A methionine flanked by acidic side chains was the most distinctive residue of this site on FliJ, a flagellar export protein from Aliiroseovarius. The binder was an antibody Fv. Every structure and binding outcome here came from computation, and none was measured.

The target, possibly one domain of the protein: MKKQLQQLGEVSNMILDLKLADLQTVAQQIGALQAENQKVRRDQERRVHELGQTEMPDLAQYAGQDERWNAWVQTKIKARNIELAKLSAEREDRMAAARTAMGRAEVIKSLLKKKSI

The starting Fv, numbered sequentially along each chain: VH: DVQLQESGPSLVKPSQTLSLTCSVTGDSITRKYWSWIRKFPGNRLEYMGYVSYVGLSYYNPSLKSRISITRDTSKNQYYLDLNSVTTEDTATYYCANDDGDYWGQGTLVTVSA VL: DIVLTQSPATLSVTPGNSVSLSCRASQSIRLALHWYQQKSHESPRLLIKYALLRVSGIPSRFRGRGRGTRFRLSINSVETEDFGMYFCQQVLRQNHTFGGGTKLEIK

A model of the two together, with the target as the first chain:
């Protein structure tokens, strides 16, 4: 009885640790993609500032190259936002799994404490 | 009552792509992680990778970039594509949920000229 | 990658006797080890989850023990239906590697 409950406690804690590690992995992936989008937005802001400070002999040609670059950037941001939505859904599922594992671990911990008292 | 069944060709020529389908009944493929495992002659098992319930995949590094595991949630199916096969890829291929509770019956794929 | 080493490669036993199968991990995997049975022409069958938890429907003569890097599967009073291959699998890291297997055969 007590030995079986202790084993169940050990396994439930290990399952919780695995679910939390899975959650941390997804959170790190989300952070990385958000940082990439932020970097691109900062690069866009820098290019706009640099253009406004430059007197150029062929501004029309430069503006056309910048327009193509911005279109490419928006395509990349859209692709990352799609992946971020997928990762956000996964994070919610992993959060639910972690809450369930935590609840089970806490129940077993409470039972072990009750038996010792 | 979850059931898995592998389907695809039993003979593939070297350098071609091996493509297999796992059909899942009794549960939605969006509710579990799904994996591919293969058994070589000589009874050695190799974990190939998984697709998560949100469609993200993991691959065994030994298979490098020649493996792809994808899914189609509307068909409740997931897939294995293994590129540039050699005779060393001859094995029985299993689909399974990644927890190991449910396995397909396995399909033997022979890679031969 | 985590390497699992199963021993012995082959184990001959007379039905009614008990056996113990070994699985060693190259680094600690805590309790993250599964045990499978595979009979000829069948798919693998999950016996033990997380080193210790017998799967529903698995006979009580199967018992898992161990943690860290050393794991054992015990089969008390082996029955004729128990002969076949046995595999361990680690599930701590994403590459859920298998051991090389132990063949349990009739003596």
């Amino acid at each position: 009885m007590k030995k079986q409950l202790q084993q169940l406690g050990e396994v439930s804690n290990m399952i919780l640790d695995l679910k939390l590690a899975d959650l941390q992995t997804v959170a790190q992936q989300i952070g990385a993609l958000q940082a990439e989008n932020q970097k691109v937005r900062r690069d866009q802001e820098r290019r706009v500032h640099e253009l406004g400070q430059t007197e150029m002999p062929d501004l029309a040609q430069y503006a056309g190259q910048d327009e193509r670059w911005n279109a490419w950037v928006q395509t990349k941001i859209k692709a990352r936002n799609i992946e971020l939505a997928k990762l956000s859904a996964e994070r919610e599922d992993r959060m639910a799994a972690a809450r369930t594992a935590m609840g089970r671990a806490e129940v077993i911990k409470s039972l072990l404490k009750k038996k010792s008292i | 009552d979850v059931q898995l069944q592998e389907s695809g060709p039993s003979l593939v020529k070297p350098s071609q792509t091996l493509s297999l389908t796992c059909s899942v009944t009794g549960d939605s493929i969006t509710r579990k992680y799904w994996s591919w495992i293969r058994k070589f002659p000589g009874n050695r098992l190799e974990y190939m990778g998984y697709v998560s319930y949100v469609g993200l995949s993991y691959y065994n590094p030994s298979l490098k970039s020649r493996i792809s595991i994808t899914r189609d949630t509307s068909k409740n199916q997931y897939y294995l594509d293994l590129n540039s096969v050699t005779t060393e890829d001859t094995a029985t291929y299993y689909c399974a949920n990644d927890d190991g509770d449910y396995w397909g019956q396995g399909t033997l794929v022979t890679v031969s000229a | 990658d985590i390497v699992l080493t199963q021993s012995p490669a082959t184990l001959s036993v007379t039905p009614g006797n008990s056996v113990s199968l070994s699985c060693r991990a190259s680094q600690s995997i805590r309790l993250a080890l599964h045990w499978y049975q595979q009979k000829s022409h069948e798919s693998p069958r999950l016996l033990i989850k997380y080193a210790l938890l017998r799967v529903s429907g698995i006979p009580s003569r199967f018992r898992g023990r161990g943690r860290g890097t050393r794991f054992r599967l015990s089969i008390n009073s082996v029955e004729t239906e128990d002969f076949g291959m046995y595999f361990c699998q680690q599930v701590l890291r994403q590459n859920h590697t298998f051991g090389g297997g132990t063949k349990l055969e009739i003596k």

The light chain met the helix carrying that methionine, Met14, along with Glu10, Val11, Ile15 and Asp17. The heavy chain met a helical stretch including Leu87, Glu90, Asp93 and Arg94. Each variant was compared with the parent sequence, meaning the best design up to that point.

Light-chain Arg30Glu: a worse binder, by prediction. In CDR-L1, the arginine had packed against the target's Asp17 and formed a salt bridge with it. The variant could not be placed reliably, but swapping that attraction for two neighboring negative charges was a likely cause.

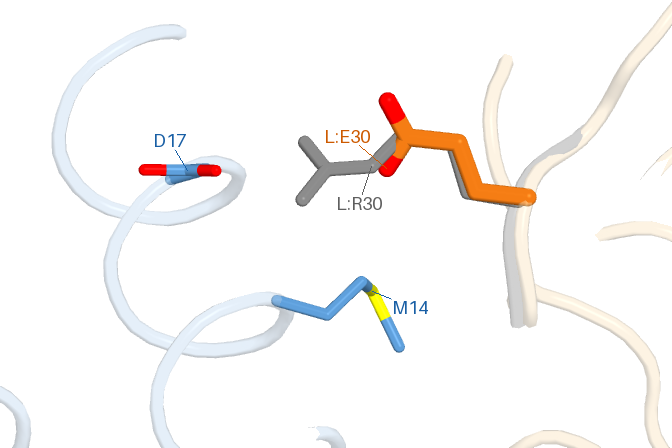
Light-chain Arg30Glu overlaid on the parent's pose near Met14 and Asp17, with the old side chain gray, the new one orange and target residues blue. In every panel, a dashed line is a polar contact in that particular model; the text counts only contacts that most of the models share.

Our calculations indicated that light-chain Leu31Lys disfavored complex formation with the target. This CDR-L1 leucine had rested against the target's Glu10, Val11 and Met14. Lysine might have paired with Glu10, but no dependable pose emerged, and the reason for the loss stayed unclear.

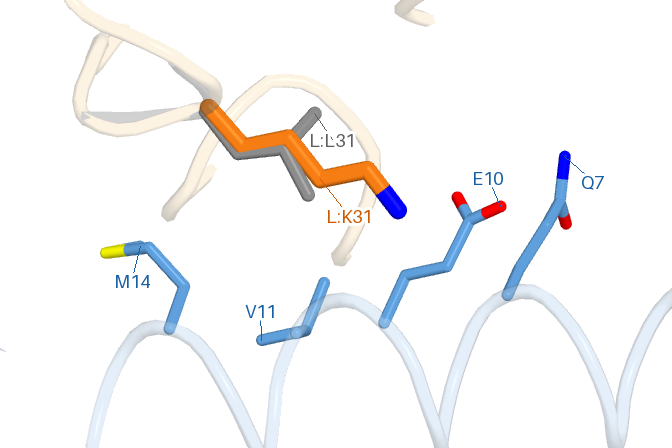
Light-chain Leu31Lys overlaid on the parent's pose near Glu10, Val11 and Met14.

When light-chain Tyr50Arg + Leu53Asp was modeled, the complex was destabilized. In CDR-L2, Tyr50 had covered the target's Val11, Met14 and Ile15, while Leu53 touched Val11. The new pose was uncertain. Charges probably suited this hydrophobic patch poorly, though either mutation could have been responsible.

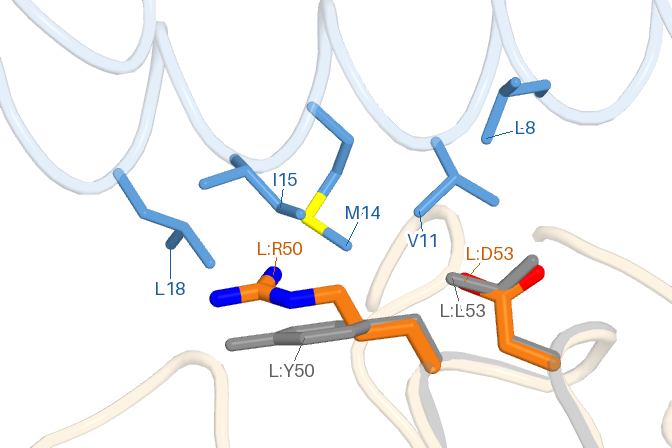
Light-chain Tyr50Arg + Leu53Asp overlaid on the parent's pose near Val11, Met14 and Ile15.

In this model, heavy-chain Tyr33Glu + light-chain Leu53Ile appeared to leave the binder no better or worse at binding the target. Tyr33, in CDR-H1, had hydrogen-bonded to the target's Glu90 and Arg94. Glutamate could attract Arg94 yet repel Glu90, while isoleucine kept a hydrophobic side chain where Leu53 had met Val11. Without a trustworthy pose, the tie went unexplained.

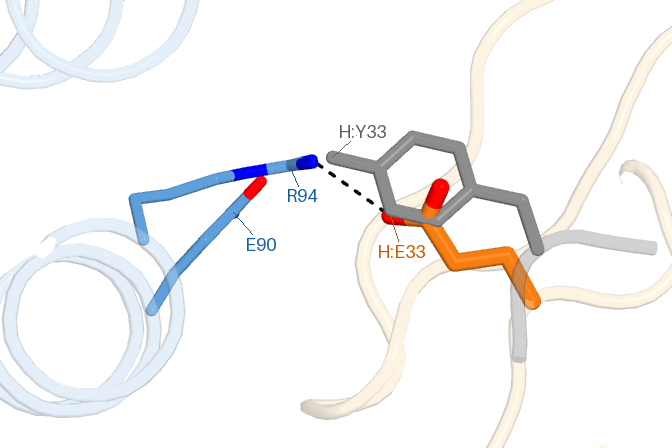
Heavy-chain Tyr33Glu beside the target's Glu90 and Arg94.

Heavy-chain Tyr53Ser + light-chain Arg30Ser: a predicted drop in binding. Tyr53, in CDR-H2, had leaned on the target's Asp93, and Arg30 had paired with Asp17. The variant's placement was unresolved, but the short, neutral serines presumably gave up reach at both positions and the salt bridge at one.

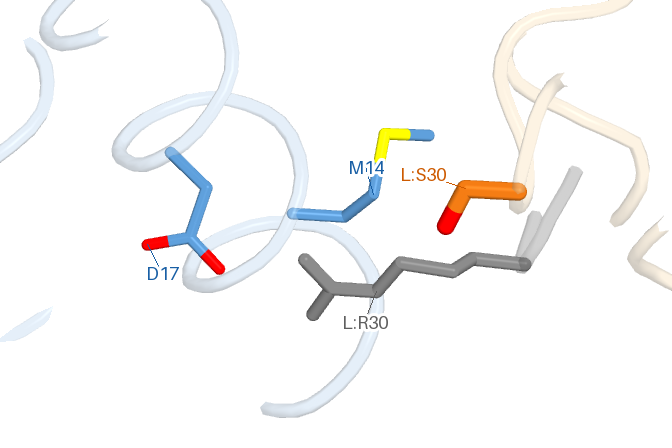
Light-chain Arg30Ser beside the target's Met14 and Asp17.

According to our calculations, heavy-chain Leu56Lys + light-chain Arg30Trp worked against complex formation. Leu56, in CDR-H2, had packed against the target's Leu87, a poor partner for a charge, and tryptophan could not replace arginine's salt bridge to Asp17. Either might have explained the loss, and no reliable pose was available.

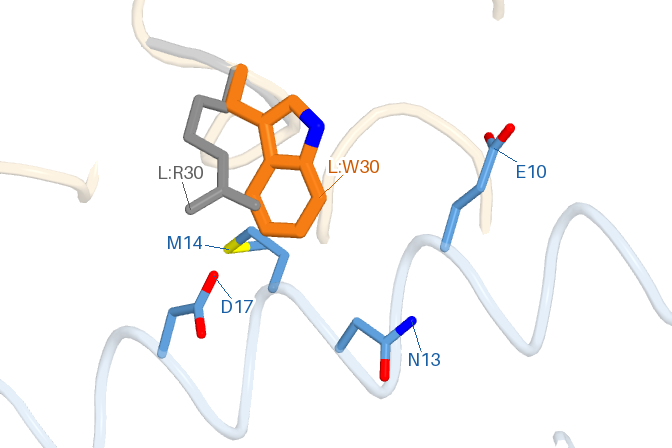
Light-chain Arg30Trp overlaid on the parent's pose near Asn13, Met14 and Asp17.

With light-chain Tyr50Ser + Leu92Ser, the modeled complex was less stable. Tyr50 had spanned the target's Val11, Met14 and Ile15, whereas Leu92, in CDR-L3, only grazed Leu18. Losing the ring's broad cover seemed the likelier cause, but the pose was uncertain and the mutations were not separated.

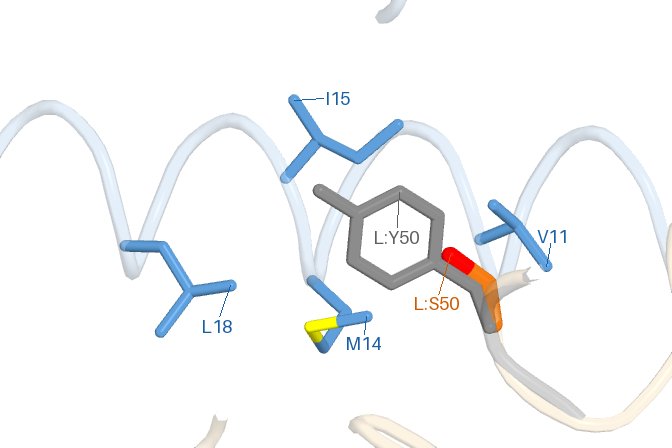
Light-chain Tyr50Ser overlaid on the parent's pose near Val11, Met14, Ile15 and Leu18.

Light-chain Leu53Tyr appeared, in this model, to make the Fv worse at binding. Leucine had sat against the target's Val11. The variant had no convincing pose, but since isoleucine had been tolerated in a double mutant, the larger, more polar tyrosine may have fitted badly.

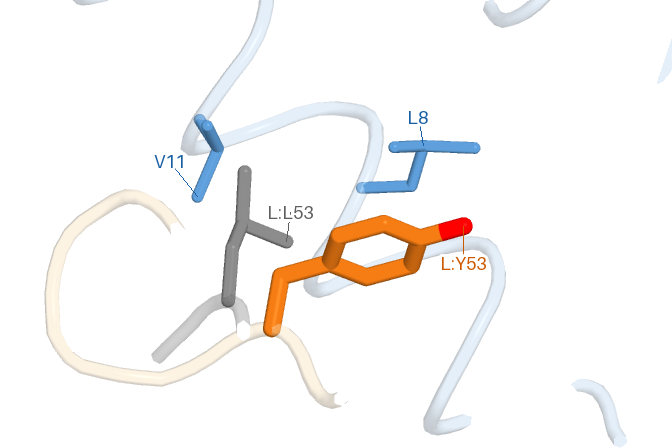
Light-chain Leu53Tyr beside the target's Leu8 and Val11.

Light-chain Leu52Phe + Val91Ile: essentially no change in predicted binding. Phenylalanine at this CDR-L2 position lay against the target's Gln7 and Val11, just as leucine had. Position 91, in CDR-L3, made no lasting contact with either side chain. The starting sequence remained the parent.

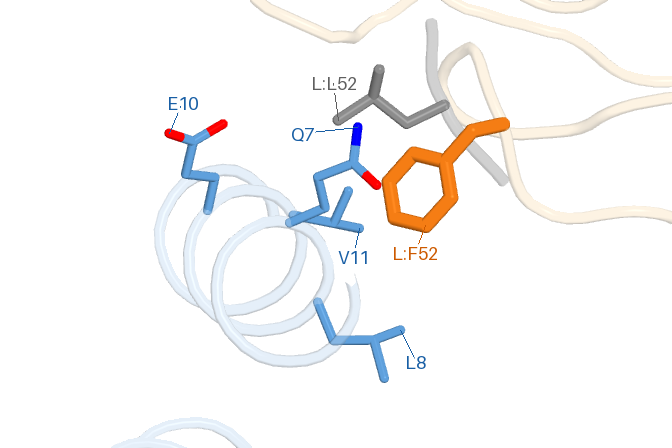
Light-chain Leu52Phe beside the target's Gln7 and Val11.

Our calculations indicated that heavy-chain Tyr53Arg + light-chain Leu31Glu favored complex formation. Arginine replaced the ring's packing against the target's Asp93 with a salt bridge, and heavy-chain Ser52 gained a hydrogen bond to Glu90. Glu31 still touched Met14 but lost leucine's packing with Glu10 and Val11. The salt bridge was the more plausible source of the gain, though no variant isolated it. Both mutations entered the parent sequence.

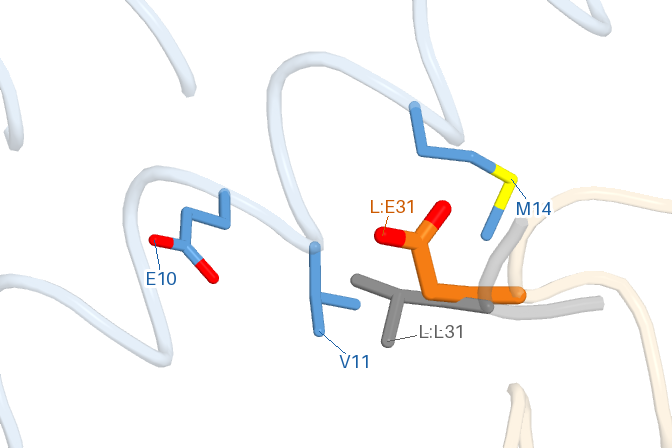
Light-chain Leu31Glu beside the target's Glu10, Val11 and Met14.

When heavy-chain Val54Phe + light-chain Tyr50Val was modeled, the complex was strongly destabilized. Val54, in CDR-H2, had nestled against the target's Ala89 and Glu90, and Tyr50 had covered Val11, Met14, Ile15 and Leu18. No firm pose emerged. Phenylalanine may have crowded the first spot, valine may have underfilled the second, or both.

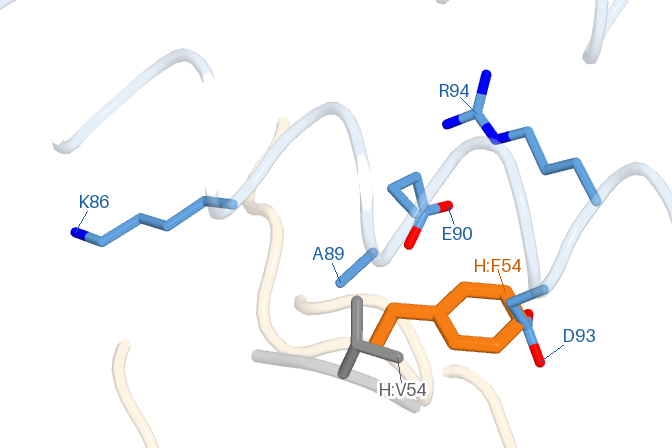
Heavy-chain Val54Phe overlaid on the parent's pose near Ala89, Glu90 and Asp93.

In this model, heavy-chain Val54Thr appeared to leave the Fv better at binding. Valine had only packed against the target's Ala89 and Glu90, whereas threonine hydrogen-bonded to Glu90 and packed against Asp93. Threonine has nearly valine's shape with a hydroxyl in place of a methyl, which probably suited these acidic neighbors without adding bulk. It was carried into the parent sequence.

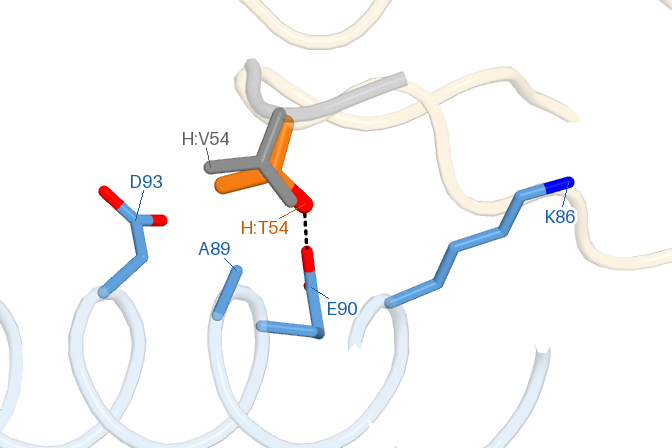
Heavy-chain Val54Thr beside the target's Ala89, Glu90 and Asp93.

Heavy-chain Ser52Lys: a far worse binder, by prediction. This CDR-H2 serine had hydrogen-bonded to the target's Glu90. Lysine offered a complementary charge, yet the variant could not be positioned with confidence. Its length may have been too much for a spot that a small hydroxyl already reached, with the target's Arg94 also nearby.

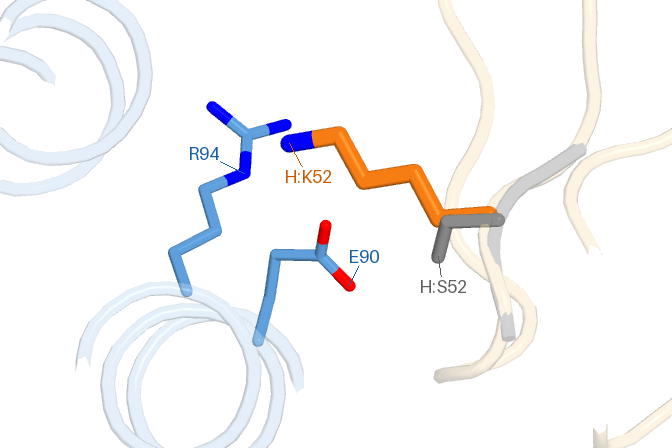
Heavy-chain Ser52Lys overlaid on the parent's pose near Glu90 and Arg94.

The calculations indicated that light-chain Glu31Pro + Tyr50Trp strongly disfavored complex formation. In the current parent, Glu31 had touched the target's Val11 and sat close to the like-charged Glu10. Proline made no lasting contact, and the Fv shifted, leaving tryptophan on Leu18 instead of Val11, Met14 and Ile15. Either a constrained loop or an oversized ring could have displaced it.

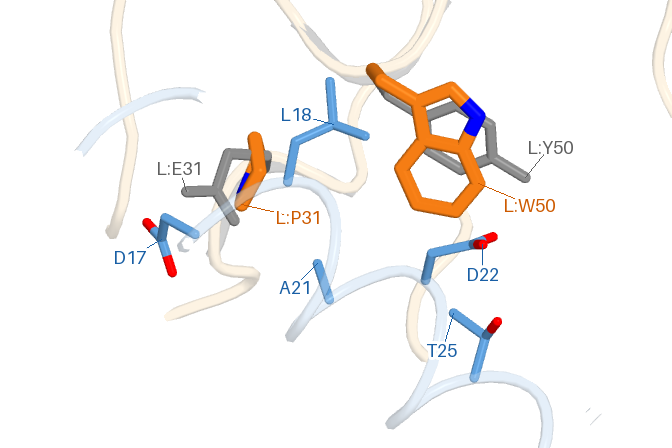
Light-chain Glu31Pro + Tyr50Trp near the target's Asp17, Leu18 and Ala21, with the parent overlaid on the new pose.

Modeling heavy-chain Ser52Asp + light-chain Leu52Met gave a much less stable complex. Aspartate traded serine's hydrogen bond to the target's Glu90 for a salt bridge to Arg94, and methionine packed against Gln7 and Val11, which leucine had only brushed. But the pose moved. Heavy-chain Tyr33 switched from Glu90 to Arg94, Arg53 gained packing and a salt bridge with Glu90, and Thr54 lost its hold on Glu90 and Asp93. The new contacts apparently did not make up for the disrupted hydrogen bonds.

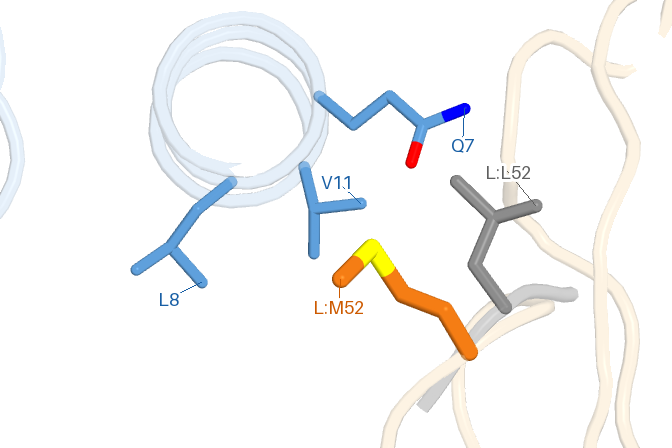
Light-chain Leu52Met beside the target's Gln7, Leu8 and Val11.

Heavy-chain Tyr58Ser + light-chain Glu31Tyr appeared to improve binding in this model. Tyr31 replaced the like-charge encounter with the target's Glu10 with a hydrogen bond, and packed against Glu10, Val11 and Met14. Position 58, in CDR-H2, had no persistent target contact before or after. That pointed to Tyr31, although an indirect effect of Ser58 could not be excluded. Both mutations were kept.

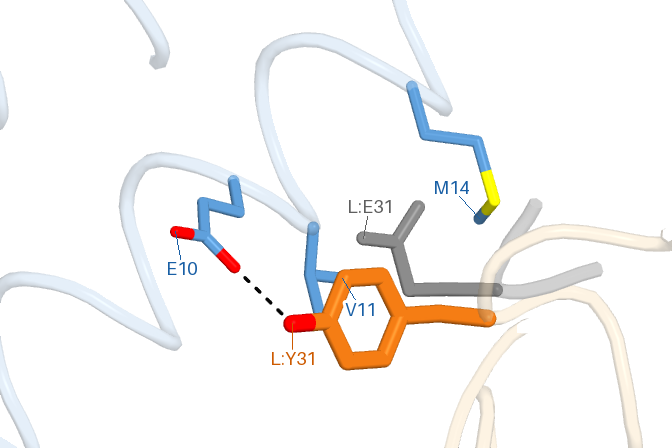
Light-chain Glu31Tyr beside the target's Glu10, Val11 and Met14.

That variant was the best overall, carrying heavy-chain Tyr53Arg + Val54Thr + Tyr58Ser and light-chain Leu31Tyr relative to the start. It was predicted to bind far better than the starting Fv, with moderate confidence in the modeled interface.

Its sequence: VH: DVQLQESGPSLVKPSQTLSLTCSVTGDSITRKYWSWIRKFPGNRLEYMGYVSRTGLSSYNPSLKSRISITRDTSKNQYYLDLNSVTTEDTATYYCANDDGDYWGQGTLVTVSA VL: DIVLTQSPATLSVTPGNSVSLSCRASQSIRYALHWYQQKSHESPRLLIKYALLRVSGIPSRFRGRGRGTRFRLSINSVETEDFGMYFCQQVLRQNHTFGGGTKLEIK

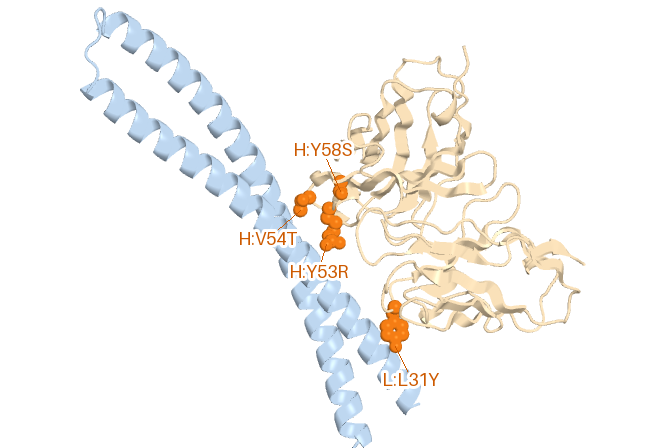
The final complex, with the target pale blue, the binder pale orange and side chains that differ from the start as orange spheres.

On the heavy chain, the predictions favored polar partners for the target's charged residues: hydroxyls at Tyr33, Ser52 and Thr54 for Glu90, Arg53 for Asp93, and Tyr50 for Arg94, with Leu56 covering Leu87. On the light chain, they favored Tyr50 over Val11, Met14 and Ile15, and Tyr31 combining packing with a hydrogen bond to Glu10. Positive side chains held the acidic flanks, with Arg30 at Asp17 and framework Arg67 at Glu10.

The predictions disfavored glutamate at light-chain 30, lysine at light-chain 31 or heavy-chain 52, and tyrosine at light-chain 53. Every variant replacing light-chain Tyr50 also fared worse, though always with a second mutation. A nearby opposite charge was not enough on its own. The favored side chains were those that matched the target's chemistry while preserving the surrounding packing and hydrogen bonds.